Student: The target is a DUF1566 domain-containing protein from Burkholderiaceae: MDCYPCVLPISAPPEIGEYWPGQGGIYAGIMPDWSGGTSPQHLIFSVHEGTDLQWGGYLASEPHARSPYDGALNTNALVRSTYAHPAATWADKYQKDGHADFHLPSRRELDVGYATIEEQFSASHWYWSSTEESATAAQGRNATQTGLDSLFKTFPGRVRAVRTVPAGATDH

The starting nanobody, numbered sequentially along its chain, is: EVQLVESGGGLVQTGDSLRLSCAASGSTISNYDMAWFRQAPGKQRELVARVFSDGRTDYADFAKVRFTISRDTAKQTVYLQMSSLRPEDTAVYYCAVFTPFGPYWGQGTQVTVSS

Folding the sequences together gives this model.
Amino acid sequence: MDCYPCVLPISAPPEIGEYWPGQGGIYAGIMPDWSGGTSPQHLIFSVHEGTDLQWGGYLASEPHARSPYDGALNTNALVRSTYAHPAATWADKYQKDGHADFHLPSRRELDVGYATIEEQFSASHWYWSSTEESATAAQGRNATQTGLDSLFKTFPGRVRAVRTVPAGATDH
Amino acid sequence: EVQLVESGGGLVQTGDSLRLSCAASGSTISNYDMAWFRQAPGKQRELVARVFSDGRTDYADFAKVRFTISRDTAKQTVYLQMSSLRPEDTAVYYCAVFTPFGPYWGQGTQVTVSS
């Protein structure tokens, strides 16, 4: 029997904030349905971080990386760009528990992490999202500077990678 | 190549004002975004205020009321006017310019606010 790719049973999600065995990271909960009509997705954050990484592409607009919701879409645009995007590249290359479908979280995916698993992040460091603000700035968060929504693309920030799993795919 | 030199730091008392200056050489600062950051011991540098190449300004929440960033392109200088200083404002203050080749930082100026 050839089993590649194979659909294997996925364990039920753990409690929010706990490592999801076999799924590559910390369970952050279900993505809110901000746009309506989308399939529910479990959101999983990497345990490991990228550090001292620029968003990249200062003065180069990335119009296909502006989704506040779809970090995979944004990340794909950034890694395929003619300009280097170290934060997105780090997240795209991240692998854990046999999964390689990680991406740089969108602004809203990052917001979910801060809402449900904030203690897993450094309180004093800037974390990048994949969402572009402008040619010179990209969105992200810092827990101690809650009014700051973006920083310049060349700022050396931290990165967590995320992946999603459809909420109907789990076995109990 | 851009060189940045900060000045105007020092020891002051709670409630005092200070004006920090950042003199730039080697490039025209009006072409780029510039900012003031600060770093207290054991913490990452945090944004205080920024001025974009188009002249717009923006502030961290703690700075919005008490601090003002301004730019004098003729003198190639960016300023941070700080008022109503508090002990939690104690930090090394850094000027930065953001270019396609990365950020350039000054060496910093110490601000110490005694209670």

How does it sit on the target?

Tutor: It has no reliable predicted placement. All structures and outcomes here are computed, and none has experimental confirmation. Each mutant is compared with its parent, the best design so far.

Student: Assess whether D33W/F98I/G102N, in the binder's CDR1 and CDR3 loops, damages binding.

Tutor: It does; predicted binding suffers. Neither parent nor mutant settles into a position, so contacts can't explain why.

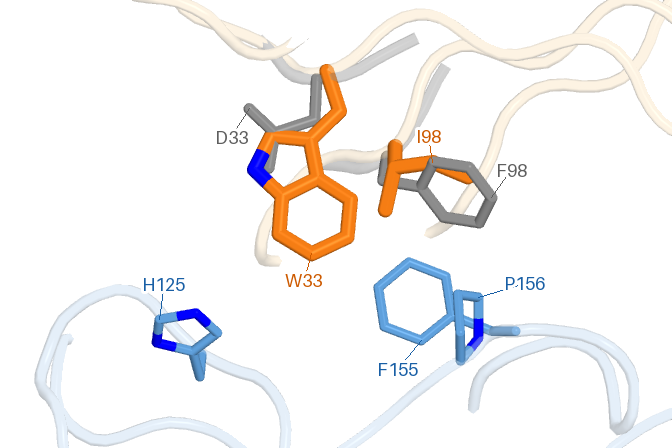
D33W/F98I near target H125, F155 and P156, with the parent overlaid on the mutant's pose, old side chains gray, new ones orange and target residues blue. Each close-up shows one of several predicted models, with close polar atoms joined by dashes; the text goes by what most predictions agree on, which may be fewer bonds.

Student: Can you tell me whether R50V/G102Y, in CDR2 and CDR3, damages the interface?

Tutor: Yes, binding likely suffers. A positive charge goes and a ring arrives, but the placement stays uncertain.

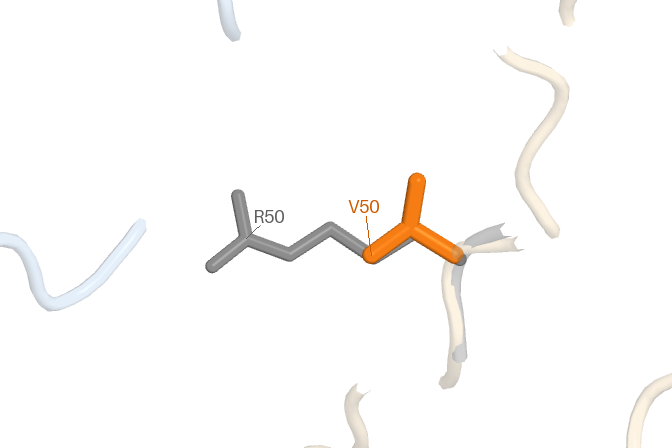
R50V, with the parent overlaid on the mutant's pose and no target residue close enough to draw.

Student: Does R50L/F98L improve binding?

Tutor: No, it makes predicted binding worse. With leucines in CDR2 and CDR3, there is still no dependable interface to interpret.

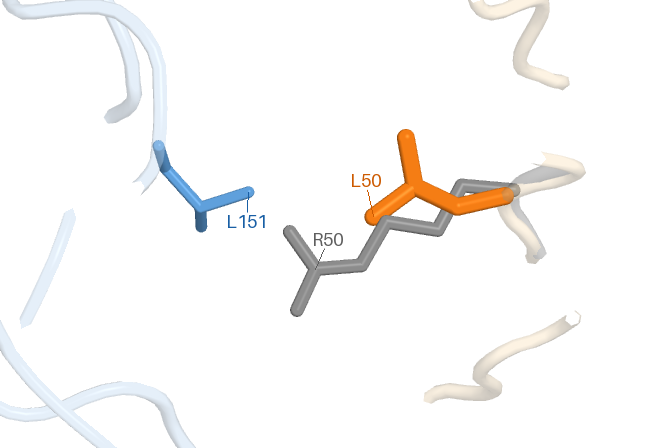
R50L near target L151, with the parent overlaid on the mutant's pose.

Student: Assess whether D33I/F98L/T99Y damages binding.

Tutor: It does; modelled binding weakens. These more hydrophobic loops find no definite position either, so the starting design remains the parent.

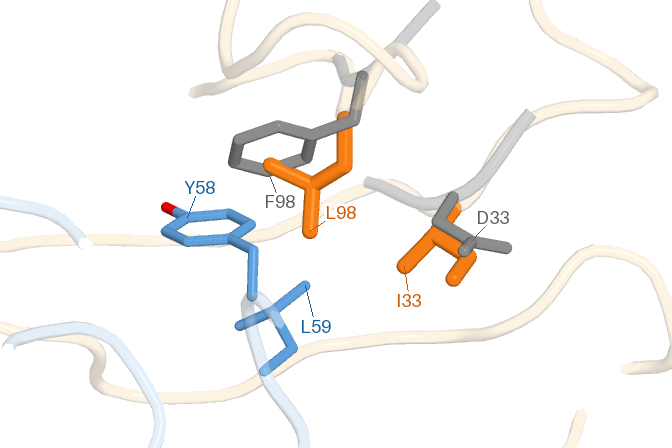
D33I/F98L near target Y58 and L59, with the parent overlaid on the mutant's pose.

Student: Can you tell me whether Y32L/P103S, in CDR1 and CDR3, damages the interface?

Tutor: No, it likely benefits binding greatly, and this mutant becomes the parent. It now adopts a defined pose, with S103 grazing target T154 and P156, while L32 makes no consistent contact. Removing proline may free CDR3's backbone to fit, but the two substitutions can't be separated.

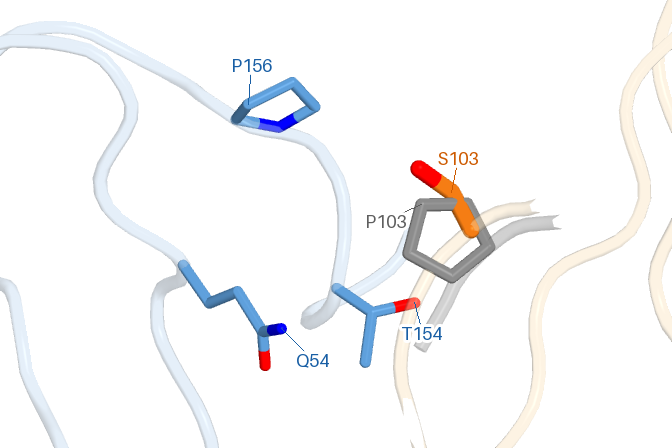
P103S near target Q54, T154 and P156.

Student: Binder D33 now hydrogen-bonds to target Y58 and packs against it and F152, while binder D58, in CDR2, rests on target L148. Does D33K/D58V improve binding?

Tutor: No, predicted binding is far worse, and the pose becomes uncertain. A long, positive lysine probably can't reproduce aspartate's hydrogen bond, though valine may contribute to the loss.

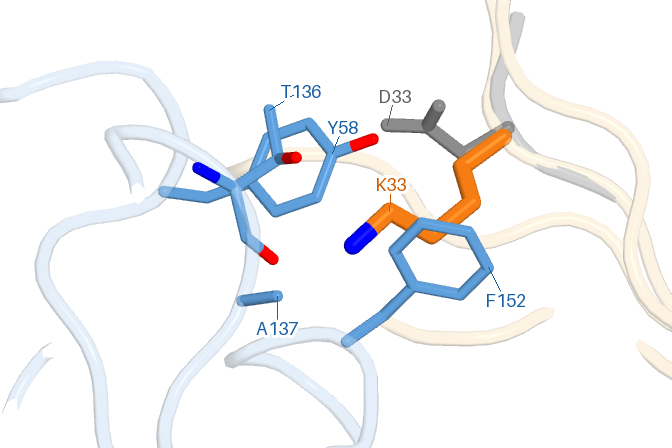
D33K overlaid on the parent's pose, near target Y58, T136 and F152.

Student: Binder F52 lies against target F152, and binder Y59 brushes target L148. Binder F98 meets target Y58, F152 and F155, with a backbone hydrogen bond to Y58. Assess whether F52D/Y59H/F98Y damages binding.

Tutor: It does; computed binding suffers badly, with no reliable placement. The target's aromatic patch may tolerate neither a charge at binder position 52 nor an added hydroxyl at 98.

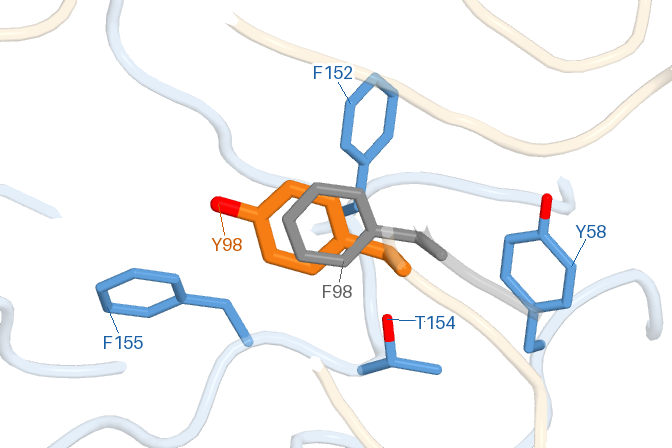
F98Y near target Y58, F152, T154 and F155.

Student: Binder Y59 lightly contacts target L148, T99 skims target Y58 and T154, and F101 just reaches target Q54. Can you tell me whether Y59D/T99I/F101W damages the interface?

Tutor: Yes, binding likely suffers. D59 keeps the light contact, while I99 and W101 gain backbone hydrogen bonds to target T154 and Q54, respectively. Those contacts don't explain the decline.

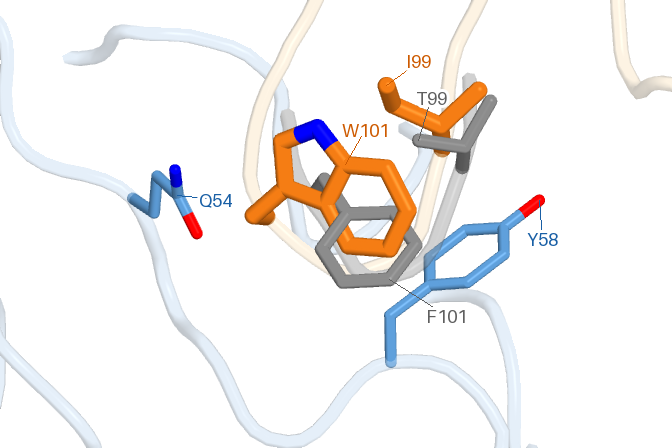
T99I/F101W near target Q54 and Y58.

Student: Next to T99, binder P100 rests against target Y58, and G102 grazes target Q54 and T154. Does T99S/P100I/G102R improve binding?

Tutor: No, it makes predicted binding much worse, and the pose is no longer dependable. Proline restricts the backbone and glycine permits unusual turns, so replacing both may distort CDR3.

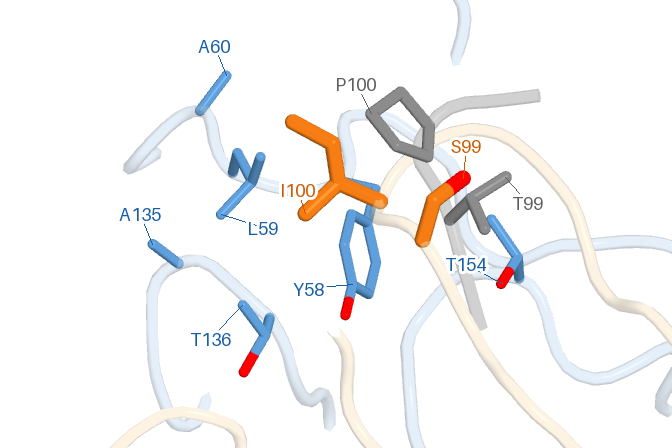
T99S/P100I overlaid on the parent's pose, near target Y58, L59 and T154.

Student: Binder F52 leans on target F152, while G102 and S103 both skim target T154. Assess whether F52P/G102S/S103P damages binding.

Tutor: It does; modelled binding drops sharply, although a pose survives. P52 still meets target F152, S102 keeps its light contacts, and P103 presses against target T154. Binder F101 gains a backbone hydrogen bond to target Q54, but binder R50 loses its bond to the backbone of target S150. Proline at 52 may disturb CDR2, or proline at 103 may constrain CDR3.

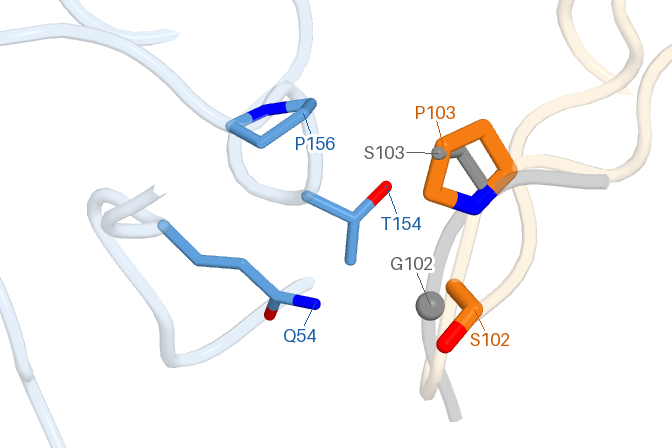
G102S/S103P near target Q54, T154 and P156.

Student: Binder D33 hydrogen-bonds to target Y58, which binder T99 also brushes. Can you tell me whether D33F/T99I damages the interface?

Tutor: Yes, binding likely suffers severely, and the placement becomes unclear. Phenylalanine might seem suited to an aromatic patch, but its side chain can't hydrogen-bond as aspartate does and may crowd the site.

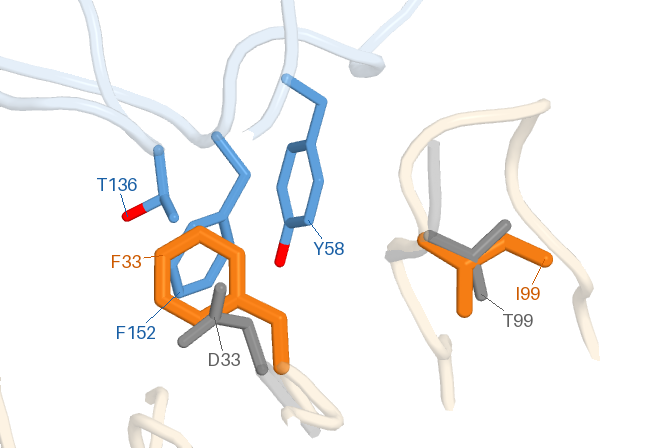
D33F/T99I overlaid on the parent's pose, near target Y58, T136 and F152.

Student: Binder M34, in CDR1, just reaches target F152. T57, in CDR2, has no regular contact, and S103 grazes target T154 and P156. Does M34S/T57I/S103P improve binding?

Tutor: No, predicted binding is far worse, without a settled pose. Both mutants restoring P103 fare badly, hinting that proline is unwelcome there. However, this methionine usually points into a nanobody's core, so serine could also unsettle CDR1.

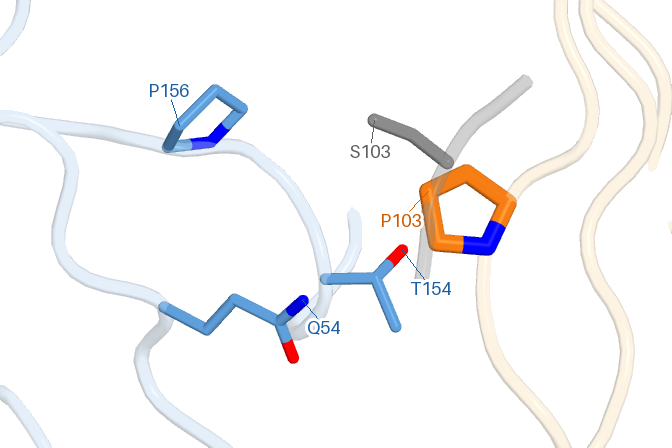
S103P near target Q54, T154 and P156.

Student: Binder P100 sits against target Y58, while F101 and G102 brush target Q54. Assess whether P100Y/F101Y/G102L damages binding.

Tutor: It does; expected binding falls steeply, leaving no trustworthy pose. Again, bulkier residues replace both proline and glycine, possibly disrupting the loop's turn.

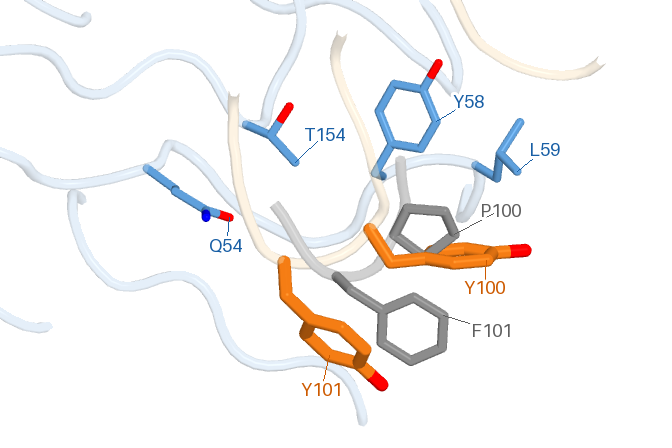
P100Y/F101Y near target Q54, Y58, L59 and T154.

Student: With binder D33 bonded to target Y58 and G102 skimming target Q54 and T154, can you tell me whether D33V/G102Q damages the interface?

Tutor: Yes, binding likely suffers greatly, and the placement is unresolved. Valine is close to aspartate in size, suggesting that the polar contact matters, though losing glycine could also hurt.

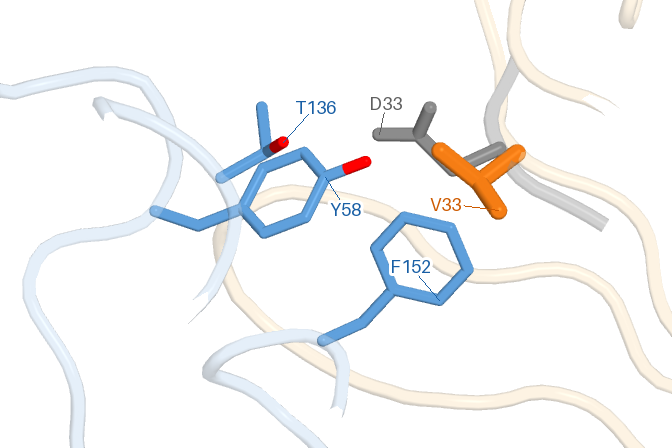
D33V overlaid on the parent's pose, near target Y58, T136 and F152.

Student: Binder V51 and S53, in CDR2, make no consistent contact, while T99 grazes target Y58 and T154. Does V51I/S53L/T99K improve binding?

Tutor: Yes, predicted binding improves, and these substitutions are kept. I51 still lacks a lasting contact, L53 brushes target Y58, L59 and T136, and K99 retains threonine's light contacts. Leucine may extend the hydrophobic surface around target Y58, but no substitution is isolated. Binder F101 also gains a backbone hydrogen bond to target Q54, though poorer mutants form that too.

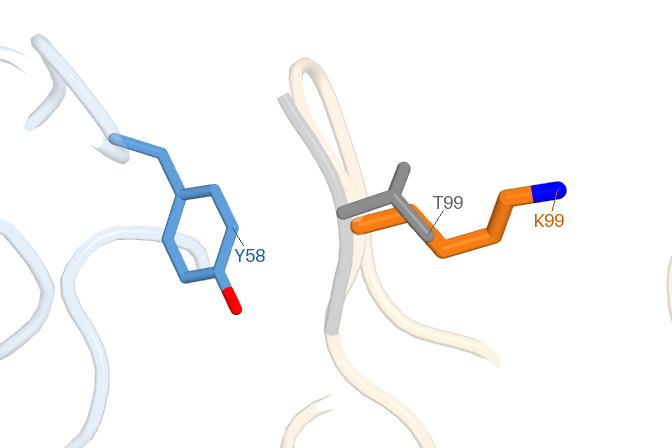
T99K near target Y58.

Student: Which design is best overall?

Tutor: The one carrying Y32L/V51I/S53L/T99K/P103S, which has a confidently modelled interface and far better predicted binding than the start: EVQLVESGGGLVQTGDSLRLSCAASGSTISNLDMAWFRQAPGKQRELVARIFLDGRTDYADFAKVRFTISRDTAKQTVYLQMSSLRPEDTAVYYCAVFKPFGSYWGQGTQVTVSS

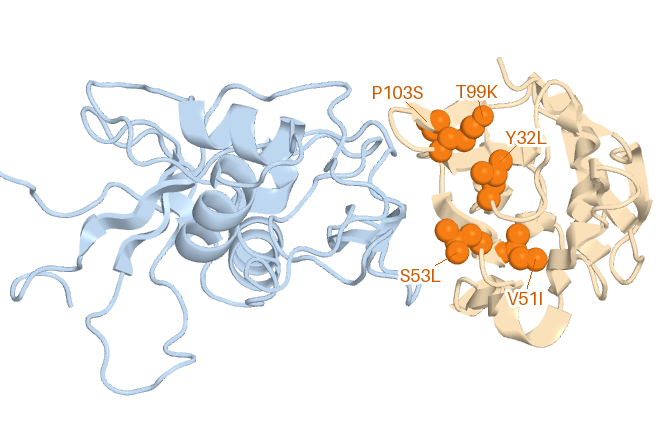
The final complex, with the target pale blue, the binder pale orange and side chains that differ from the start as orange spheres.

Student: What does this target want from a binder?

Tutor: The predictions favor ring-shaped side chains against the target's aromatic Y58, F152 and F155. Binder F98 contacts all three, binder F52 covers target F152, and binder P100 rests on target Y58. Polar partners flank them: the binder's short, acidic D33 hydrogen-bonds to target Y58, and its long R50 to target S150. The binder's backbone at 98, 101 and 102 bonds to target Y58, Q54 and T154, respectively.

The framework contributes too. Hydrophobic binder F37, L47 and W105 together cover target L148, L151 and F155. Binder Q44 hydrogen-bonds to target N142 and T144, and binder D61 pairs its backbone with that of target T146. No mutant tests these positions.

The favored changes lie at the interface's margins: leucine at 32 with serine at 103, then larger aliphatic residues at 51 and 53 with lysine at 99. The predictions argue against replacing D33, making 52 and 98 more polar, putting bulk at 100 and 102, or restoring proline at 103. Because every mutant combines substitutions, each of these preferences remains an inference.